The target is an HTH domain-containing protein from Bacillales.

Target sequence: MSKIIFTEFQQKQLEANPNVLKVSDRSITYSPAFKVAAVKENLNGKGPYQIFTEHGFDVSIIGEKKPKQCVKRWRDTFQKYGE

Starting nanobody (VHH), numbered sequentially: EVQLVESGGGVVQPGGSLRLSCAASGFTYDDYKDYWYRQAAGIERELIASISERGNTYYVDSVKGRFTISRDNSENTMYLQMNSLRAEDTGLYYCARIPITEETEDSFNPDAGGYWGQGTLVTVSS

Structure prediction before any mutation:
Amino acid sequence: MSKIIFTEFQQKQLEANPNVLKVSDRSITYSPAFKVAAVKENLNGKGPYQIFTEHGFDVSIIGEKKPKQCVKRWRDTFQKYGE
Amino acid sequence: EVQLVESGGGVVQPGGSLRLSCAASGFTYDDYKDYWYRQAAGIERELIASISERGNTYYVDSVKGRFTISRDNSENTMYLQMNSLRAEDTGLYYCARIPITEETEDSFNPDAGGYWGQGTLVTVSS
Repeated sequence: MSKIIFTEFQQKQLEANPNVLKVSDRSITYSPAFKVAAVKENLNGKGPYQIFTEHGFDVSIIGEKKPKQCVKRWRDTFQKYGE
Repeated sequence: EVQLVESGGGVVQPGGSLRLSCAASGFTYDDYKDYWYRQAAGIERELIASISERGNTYYVDSVKGRFTISRDNSENTMYLQMNSLRAEDTGLYYCARIPITEETEDSFNPDAGGYWGQGTLVTVSS
């Protein structure tokens, strides 16, 4: 869960990212395609920070811990259910 | 049945303009993220523009300033206005739409919740 509140400007920046479906003042909805890509890239050895920055995310906006938290959650779910 | 149908492609000279349309039908939700992609022969499909549910846009650098994505919700249609066309813009143009629902938020299927059109061909040549 994010403790960060996004400003309106930050929300607009995040919404412009094609990997983002929707943004509220405190949450981001990521596209399914991005979540799958992130898990697959991580399983092939890429770190969460690198994955997020290569996909256009500014970690200072979303939080420095967010990439690791998201990738871990998504990886756990993906391995349990698959695609 | 949910469908996206592209139109407006054709042959145009360099420097010319085209407006692509993507007519959506059968959607019952109001919240979408919409995309335009293109594919040149022998190359993987490239994302070129997107528009969020609130209207915030993205453009790949090669089209920025020349292409404009827009949406008319009253006609359930999205558009790609293409100006200052170049030979490198030649390709098959696809629209795509992802409804934003609880199922989309929980899905790990890259195609889940998303719909694609069949494509419209744009040829830029002298």

All structures and binding effects described here were computed, and none was measured.

## Round 1: S52N/D106T

In the binder's CDR2, S52 hydrogen-bonded to and rested against target E15, while D106 in CDR3 only grazed target K35. The double swap ranked worse, so the start remained the working design. No reliable pose emerged; asparagine may have fitted poorly where the smaller serine met E15.

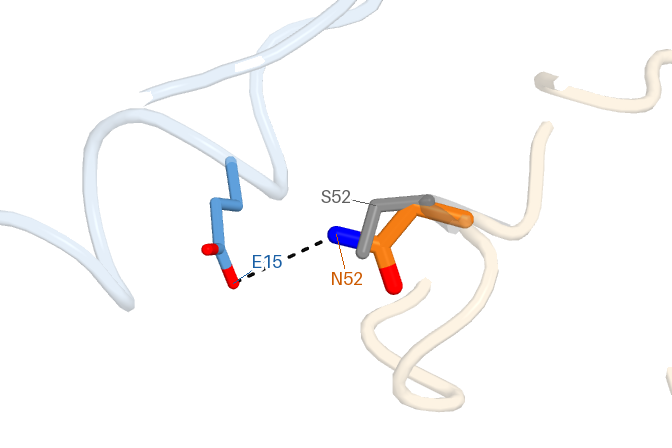
S52N beside target E15, with the old side chain gray, the new one orange and target residues blue. Only one of the repeated predictions is pictured each time, with dashes for its possible hydrogen bonds; the text counts only contacts that most of the models share.

## Round 2: Y35F/R54E

Binder Y35 in CDR1 lay against target P18 and hydrogen-bonded to its backbone. R54 in CDR2 hydrogen-bonded to target Q11 and formed a salt bridge with E15. Predicted affinity decreased sharply, and the binder could not be placed with confidence. Losing the tyrosine hydroxyl and bringing a negative charge toward E15 were both plausible causes.

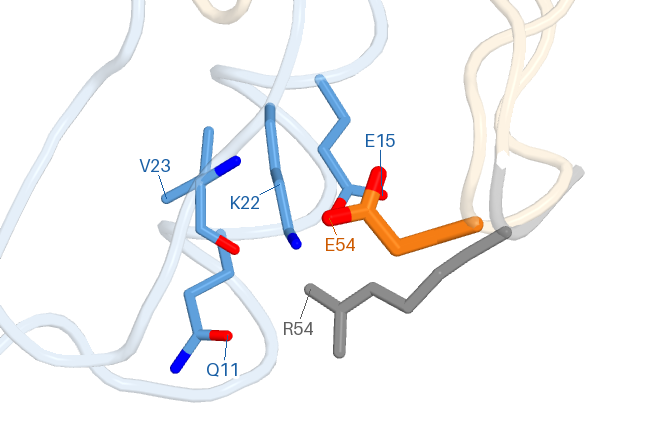
R54E overlaid on the earlier pose, with target Q11, E15, K22 and V23.

## Round 3: P99V/E105V

Within CDR3, P99 had no lasting target contact, whereas E105 leaned on target T29 and made a backbone hydrogen bond to K35. This variant ranked better and became the working design. V105 kept both interactions; binder A112 gained contact with target P32, and binder I100 lost it with target K22. Valine may have suited T29 better than a charged side chain, or removing proline may have let the loop resettle.

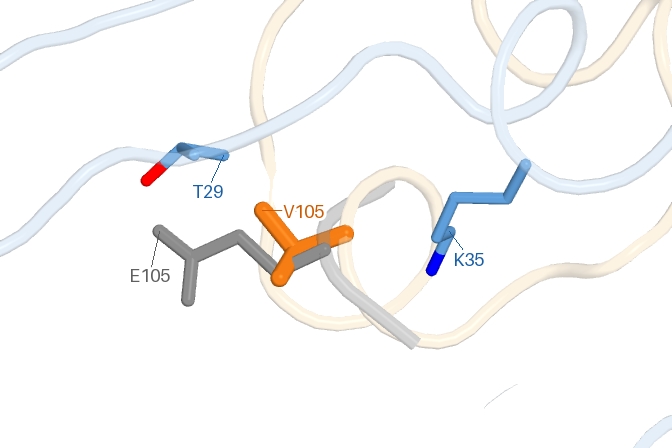
E105V with target T29 and K35.

## Round 4: Y58T

The ring of Y58 in CDR2 sat against target P18. With threonine there, the design was expected to be a weaker binder. T58 touched target A16 instead, and binder N56 lost its own contact with A16. The short side chain probably could not cover proline as an aromatic face does.

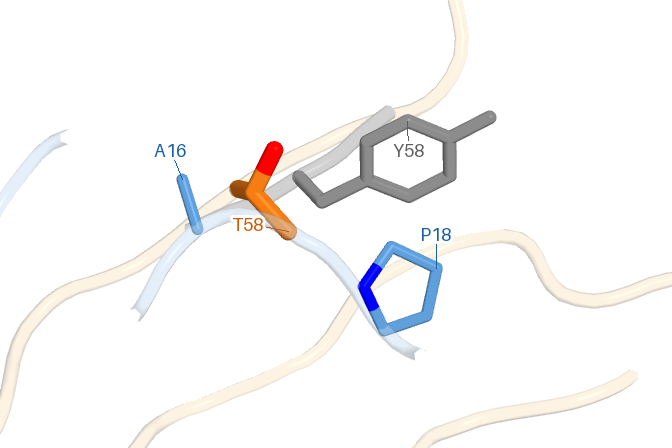
Y58T with target A16 and P18.

## Round 5: S52D/F108H

Binder S52 hydrogen-bonded to target E15, and F108 in CDR3 nestled among target K35, V36, W74, T77 and F78. The pair was far inferior by the score and gave no dependable pose. Aspartate could have repelled E15, and polar histidine could have suited the largely hydrophobic pocket poorly.

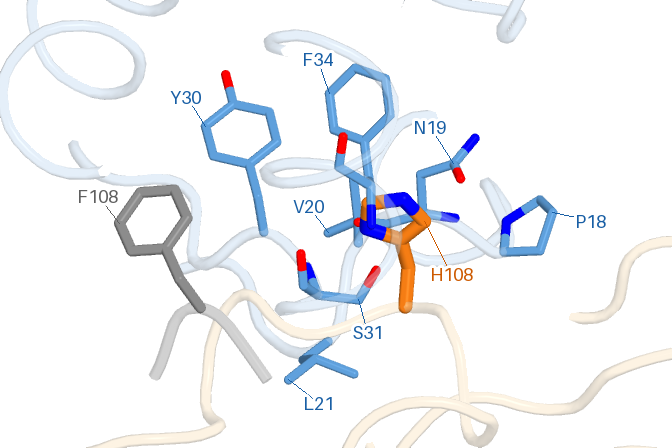
F108H overlaid on the earlier pose, with target residues including P18, L21, Y30 and F34.

## Round 6: K33D/F108A

K33 in CDR1 hydrogen-bonded to the target backbone at E15, N17 and V20, while binder F108 occupied the pocket by target W74. Replacing both was computed to be highly unfavorable, and the pose was uncertain. Aspartate cannot donate side-chain hydrogen bonds to carbonyls, and alanine would leave the pocket mostly empty, so either swap might have been responsible.

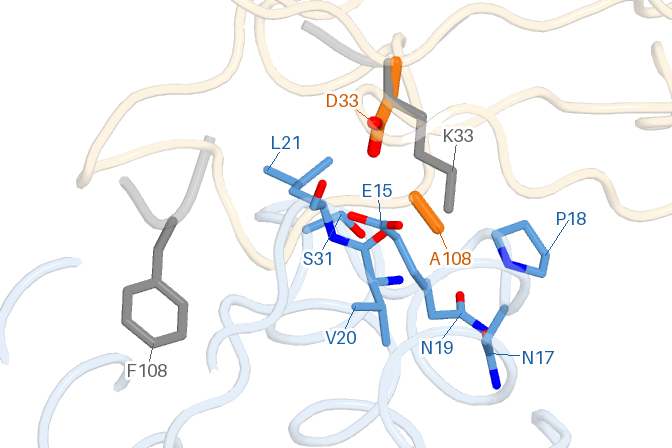
K33D/F108A overlaid on the earlier pose, with target residues including E15, N17, V20 and L21.

## Round 7: Y58W/D106G

Binder Y58 covered target P18, and binder D106 brushed target K35. Predicted affinity increased, and both swaps entered the working design. W58 stayed on P18 and G106 remained peripheral. Binder I100 regained target K22, while binder N56 stopped packing against target E15. The broader indole may have covered proline better, although glycine's flexibility could also have helped.

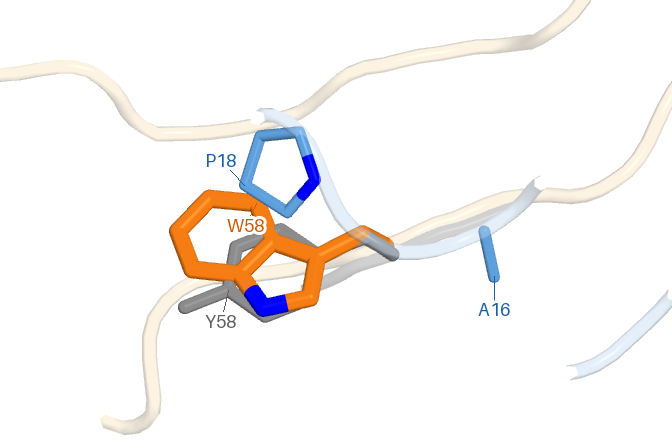
Y58W with target A16 and P18.

## Round 8: D31M/Y35V

In CDR1, D31 formed a salt bridge with target K22, and Y35 engaged both the ring and the backbone of target P18. The variant ranked far worse, with no trustworthy pose. Methionine lacks the charge and valine the reach and hydroxyl, so both interactions were probably disrupted.

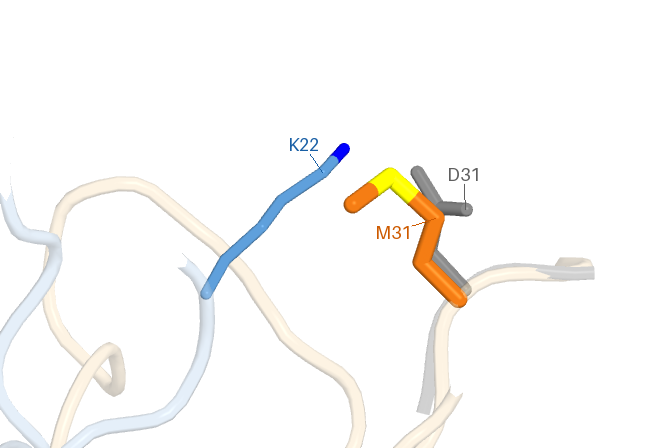
D31M overlaid on the earlier pose, with target K22.

## Round 9: K33V

Binder K33 donated hydrogen bonds to the backbone of target E15, N17 and V20. This swap alone greatly decreased predicted affinity. V33 lost those bonds and touched target L21 instead, while contacts shifted in CDR2 and CDR3. Hydrophobic packing apparently could not replace an amine held among backbone carbonyls.

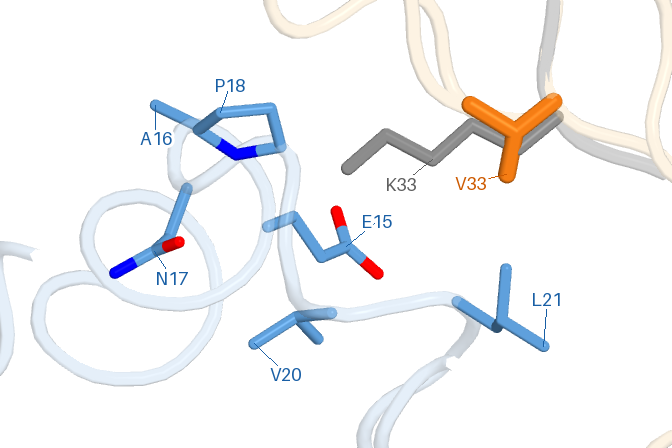
K33V with target residues including E15, N17, V20 and L21.

## Round 10: S50M/E53Y

In CDR2, S50 skimmed target A16 and P18, and E53 had no consistent partner. The result was much inferior by the score. M50 pressed against A16, while Y53 found no steady contact. These contacts did not explain the loss.

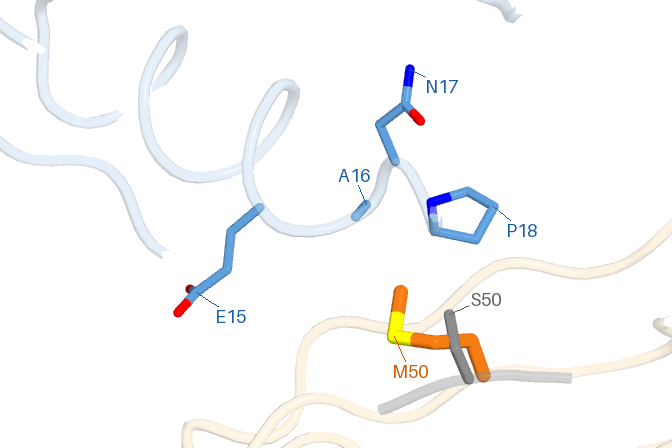
S50M with target E15, A16, N17 and P18.

## Round 11: N56Y

N56 in CDR2 lay against target K12 and A16 and hydrogen-bonded to E15. Tyrosine was computed to be favorable and joined the working design. Y56 gave up the hydrogen bond but packed across K12, E15 and A16, and binder R54 gained backbone-mediated hydrogen bonds with target E15 and V23. A broad ring along this helix seemed to be worth more than the small polar contact.

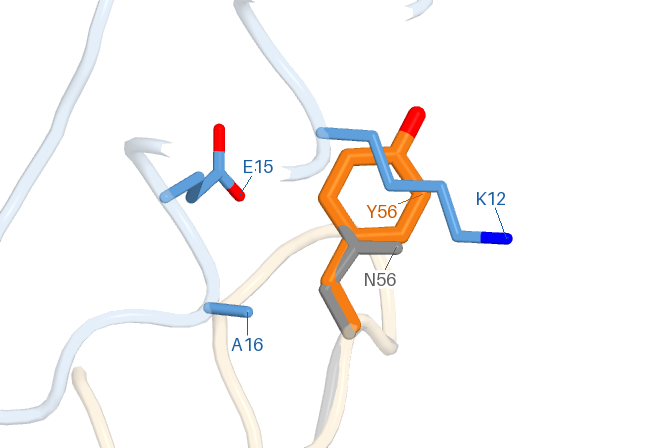
N56Y with target K12, E15 and A16.

## Round 12: I100Y/G106Q

In CDR3, I100 rested on target L21, and G106 scarcely reached target K35. Together the swaps ranked worse. Y100 touched both L21 and K22, and Q106 stayed marginal, so the contacts offered no clear cause.

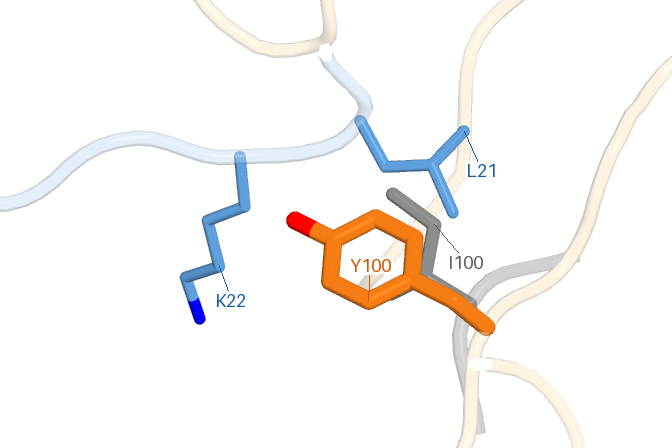
I100Y with target L21 and K22.

## Round 13: K33L/S50M

Binder K33 held the target backbone at E15, N17 and V20, and binder S50 sat at the edge of target A16 and P18. The variant was expected to be a much weaker binder, and its placement was unresolved. Leucine, like valine, lacks the amine, a likely cause, though S50M may have contributed.

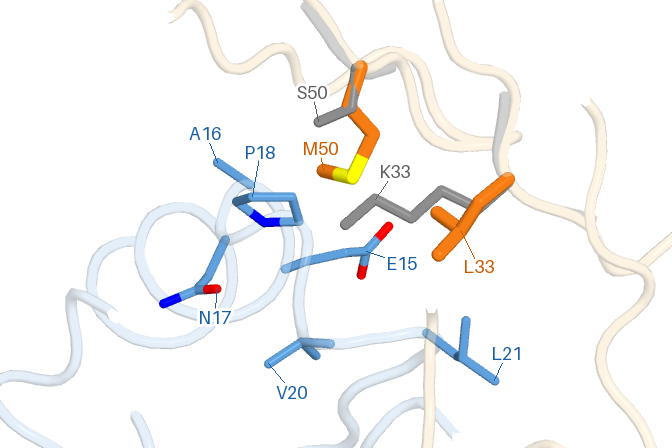
K33L/S50M overlaid on the earlier pose, with target residues including E15, A16, N17 and V20.

## Round 14: Y56K/W58K

Binder Y56 spanned target K12, E15 and A16, and binder W58 covered target P18. The lysine pair ranked far worse and yielded no convincing pose. Flexible, charged chains presumably could not replace the flat rings, and K56 may have been repelled by target K12.

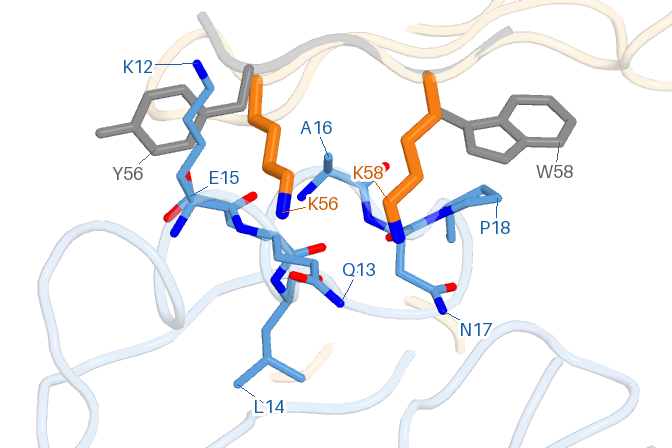
Y56K/W58K overlaid on the earlier pose, with target residues K12 through P18.

## Round 15: K33W/W58F

Binder K33 bonded to the target backbone on either side of P18, the proline on which binder W58 lay. Predicted affinity decreased steeply, leaving the pose in doubt. Trading lysine's amine for a bulky ring was the likelier cause, given round 9, but the effect of F58 was not isolated.

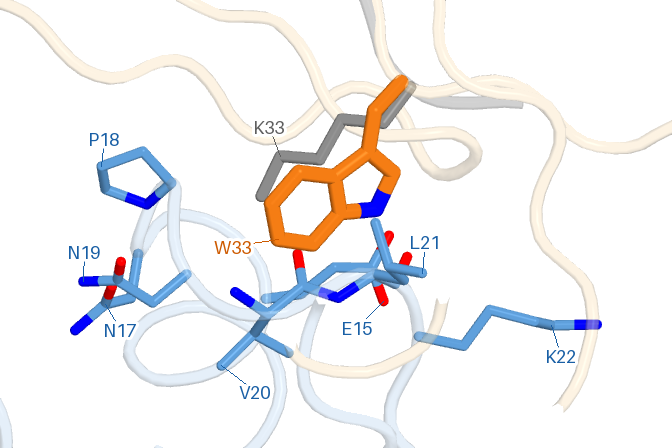
K33W overlaid on the earlier pose, with target residues including E15, N17, P18 and V20.

## Round 16: Y56N/F108L

Binder Y56 lay along the target's E15 helix, and binder F108 filled the pocket of target K35, V36, W74, T77 and F78. This combination was inferior by the score. L108 reached the same residues and N56 recovered its hydrogen bond to E15, but binder R54 lost its bond to target Q11 and its backbone bond to E15. Undoing round 11 could have accounted for the decline.

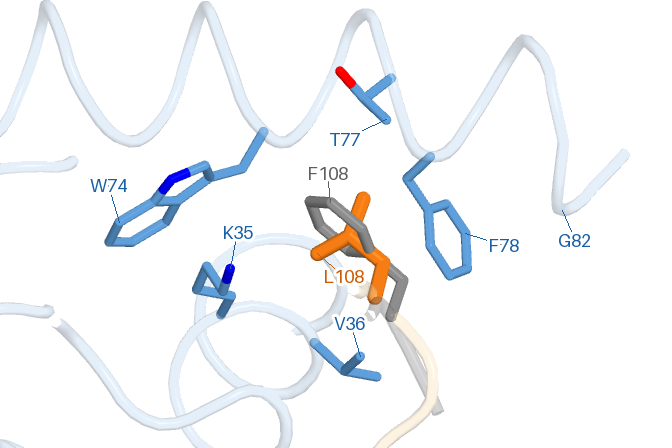
F108L with target K35, V36, W74, T77 and F78.

## Round 17: E53A/F108L

Binder E53 only lightly touched target E15 and K22, and binder F108 sat in its pocket. Predicted affinity was essentially unchanged, and the working design stood. A53 grazed E15, and L108 kept target K35, T77 and F78 but lost V36 and W74, while binder P110 picked up V36. Leucine appeared to be an adequate filler, unless E53A masked a cost.

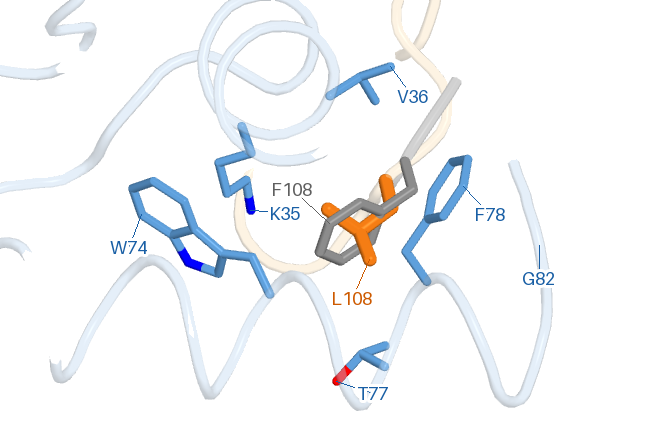
F108L amid target K35, V36, W74, T77, F78 and G82.

## The resulting design

The best design was that of round 11, carrying N56Y/Y58W/P99V/E105V/D106G. It ranked far better than the start, and its interface was predicted with confidence.

Final sequence: EVQLVESGGGVVQPGGSLRLSCAASGFTYDDYKDYWYRQAAGIERELIASISERGYTWYVDSVKGRFTISRDNSENTMYLQMNSLRAEDTGLYYCARIVITEETVGSFNPDAGGYWGQGTLVTVSS

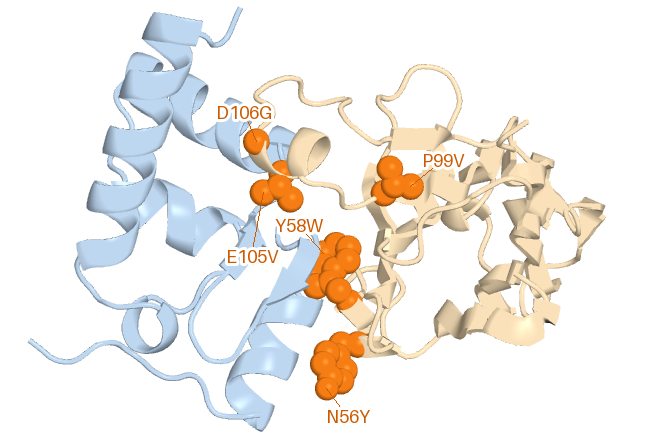
The final complex, with the target pale blue, the binder pale orange and side chains that differ from the start as orange spheres.

Against this target, the predictions favor lysine at binder position 33, bonding to the backbone of target E15, N17 and V20. They also favor aromatic rings at 56 and 58: tyrosine along the target's E15 helix and tryptophan over its P18. Position 108 appears to need a sizeable hydrophobic side chain, phenylalanine or perhaps leucine, for the pocket by target F78.

On the weaker evidence of paired swaps, they favor keeping binder D31 opposite target K22, Y35 on target P18, and S52 and R54 around target E15, along with V99, V105 and G106 in CDR3. They argue against removing the amine at 33, shrinking the rings at 56 or 58 to short polar groups and, more tentatively, placing acids near target E15 or methionine at binder position 50.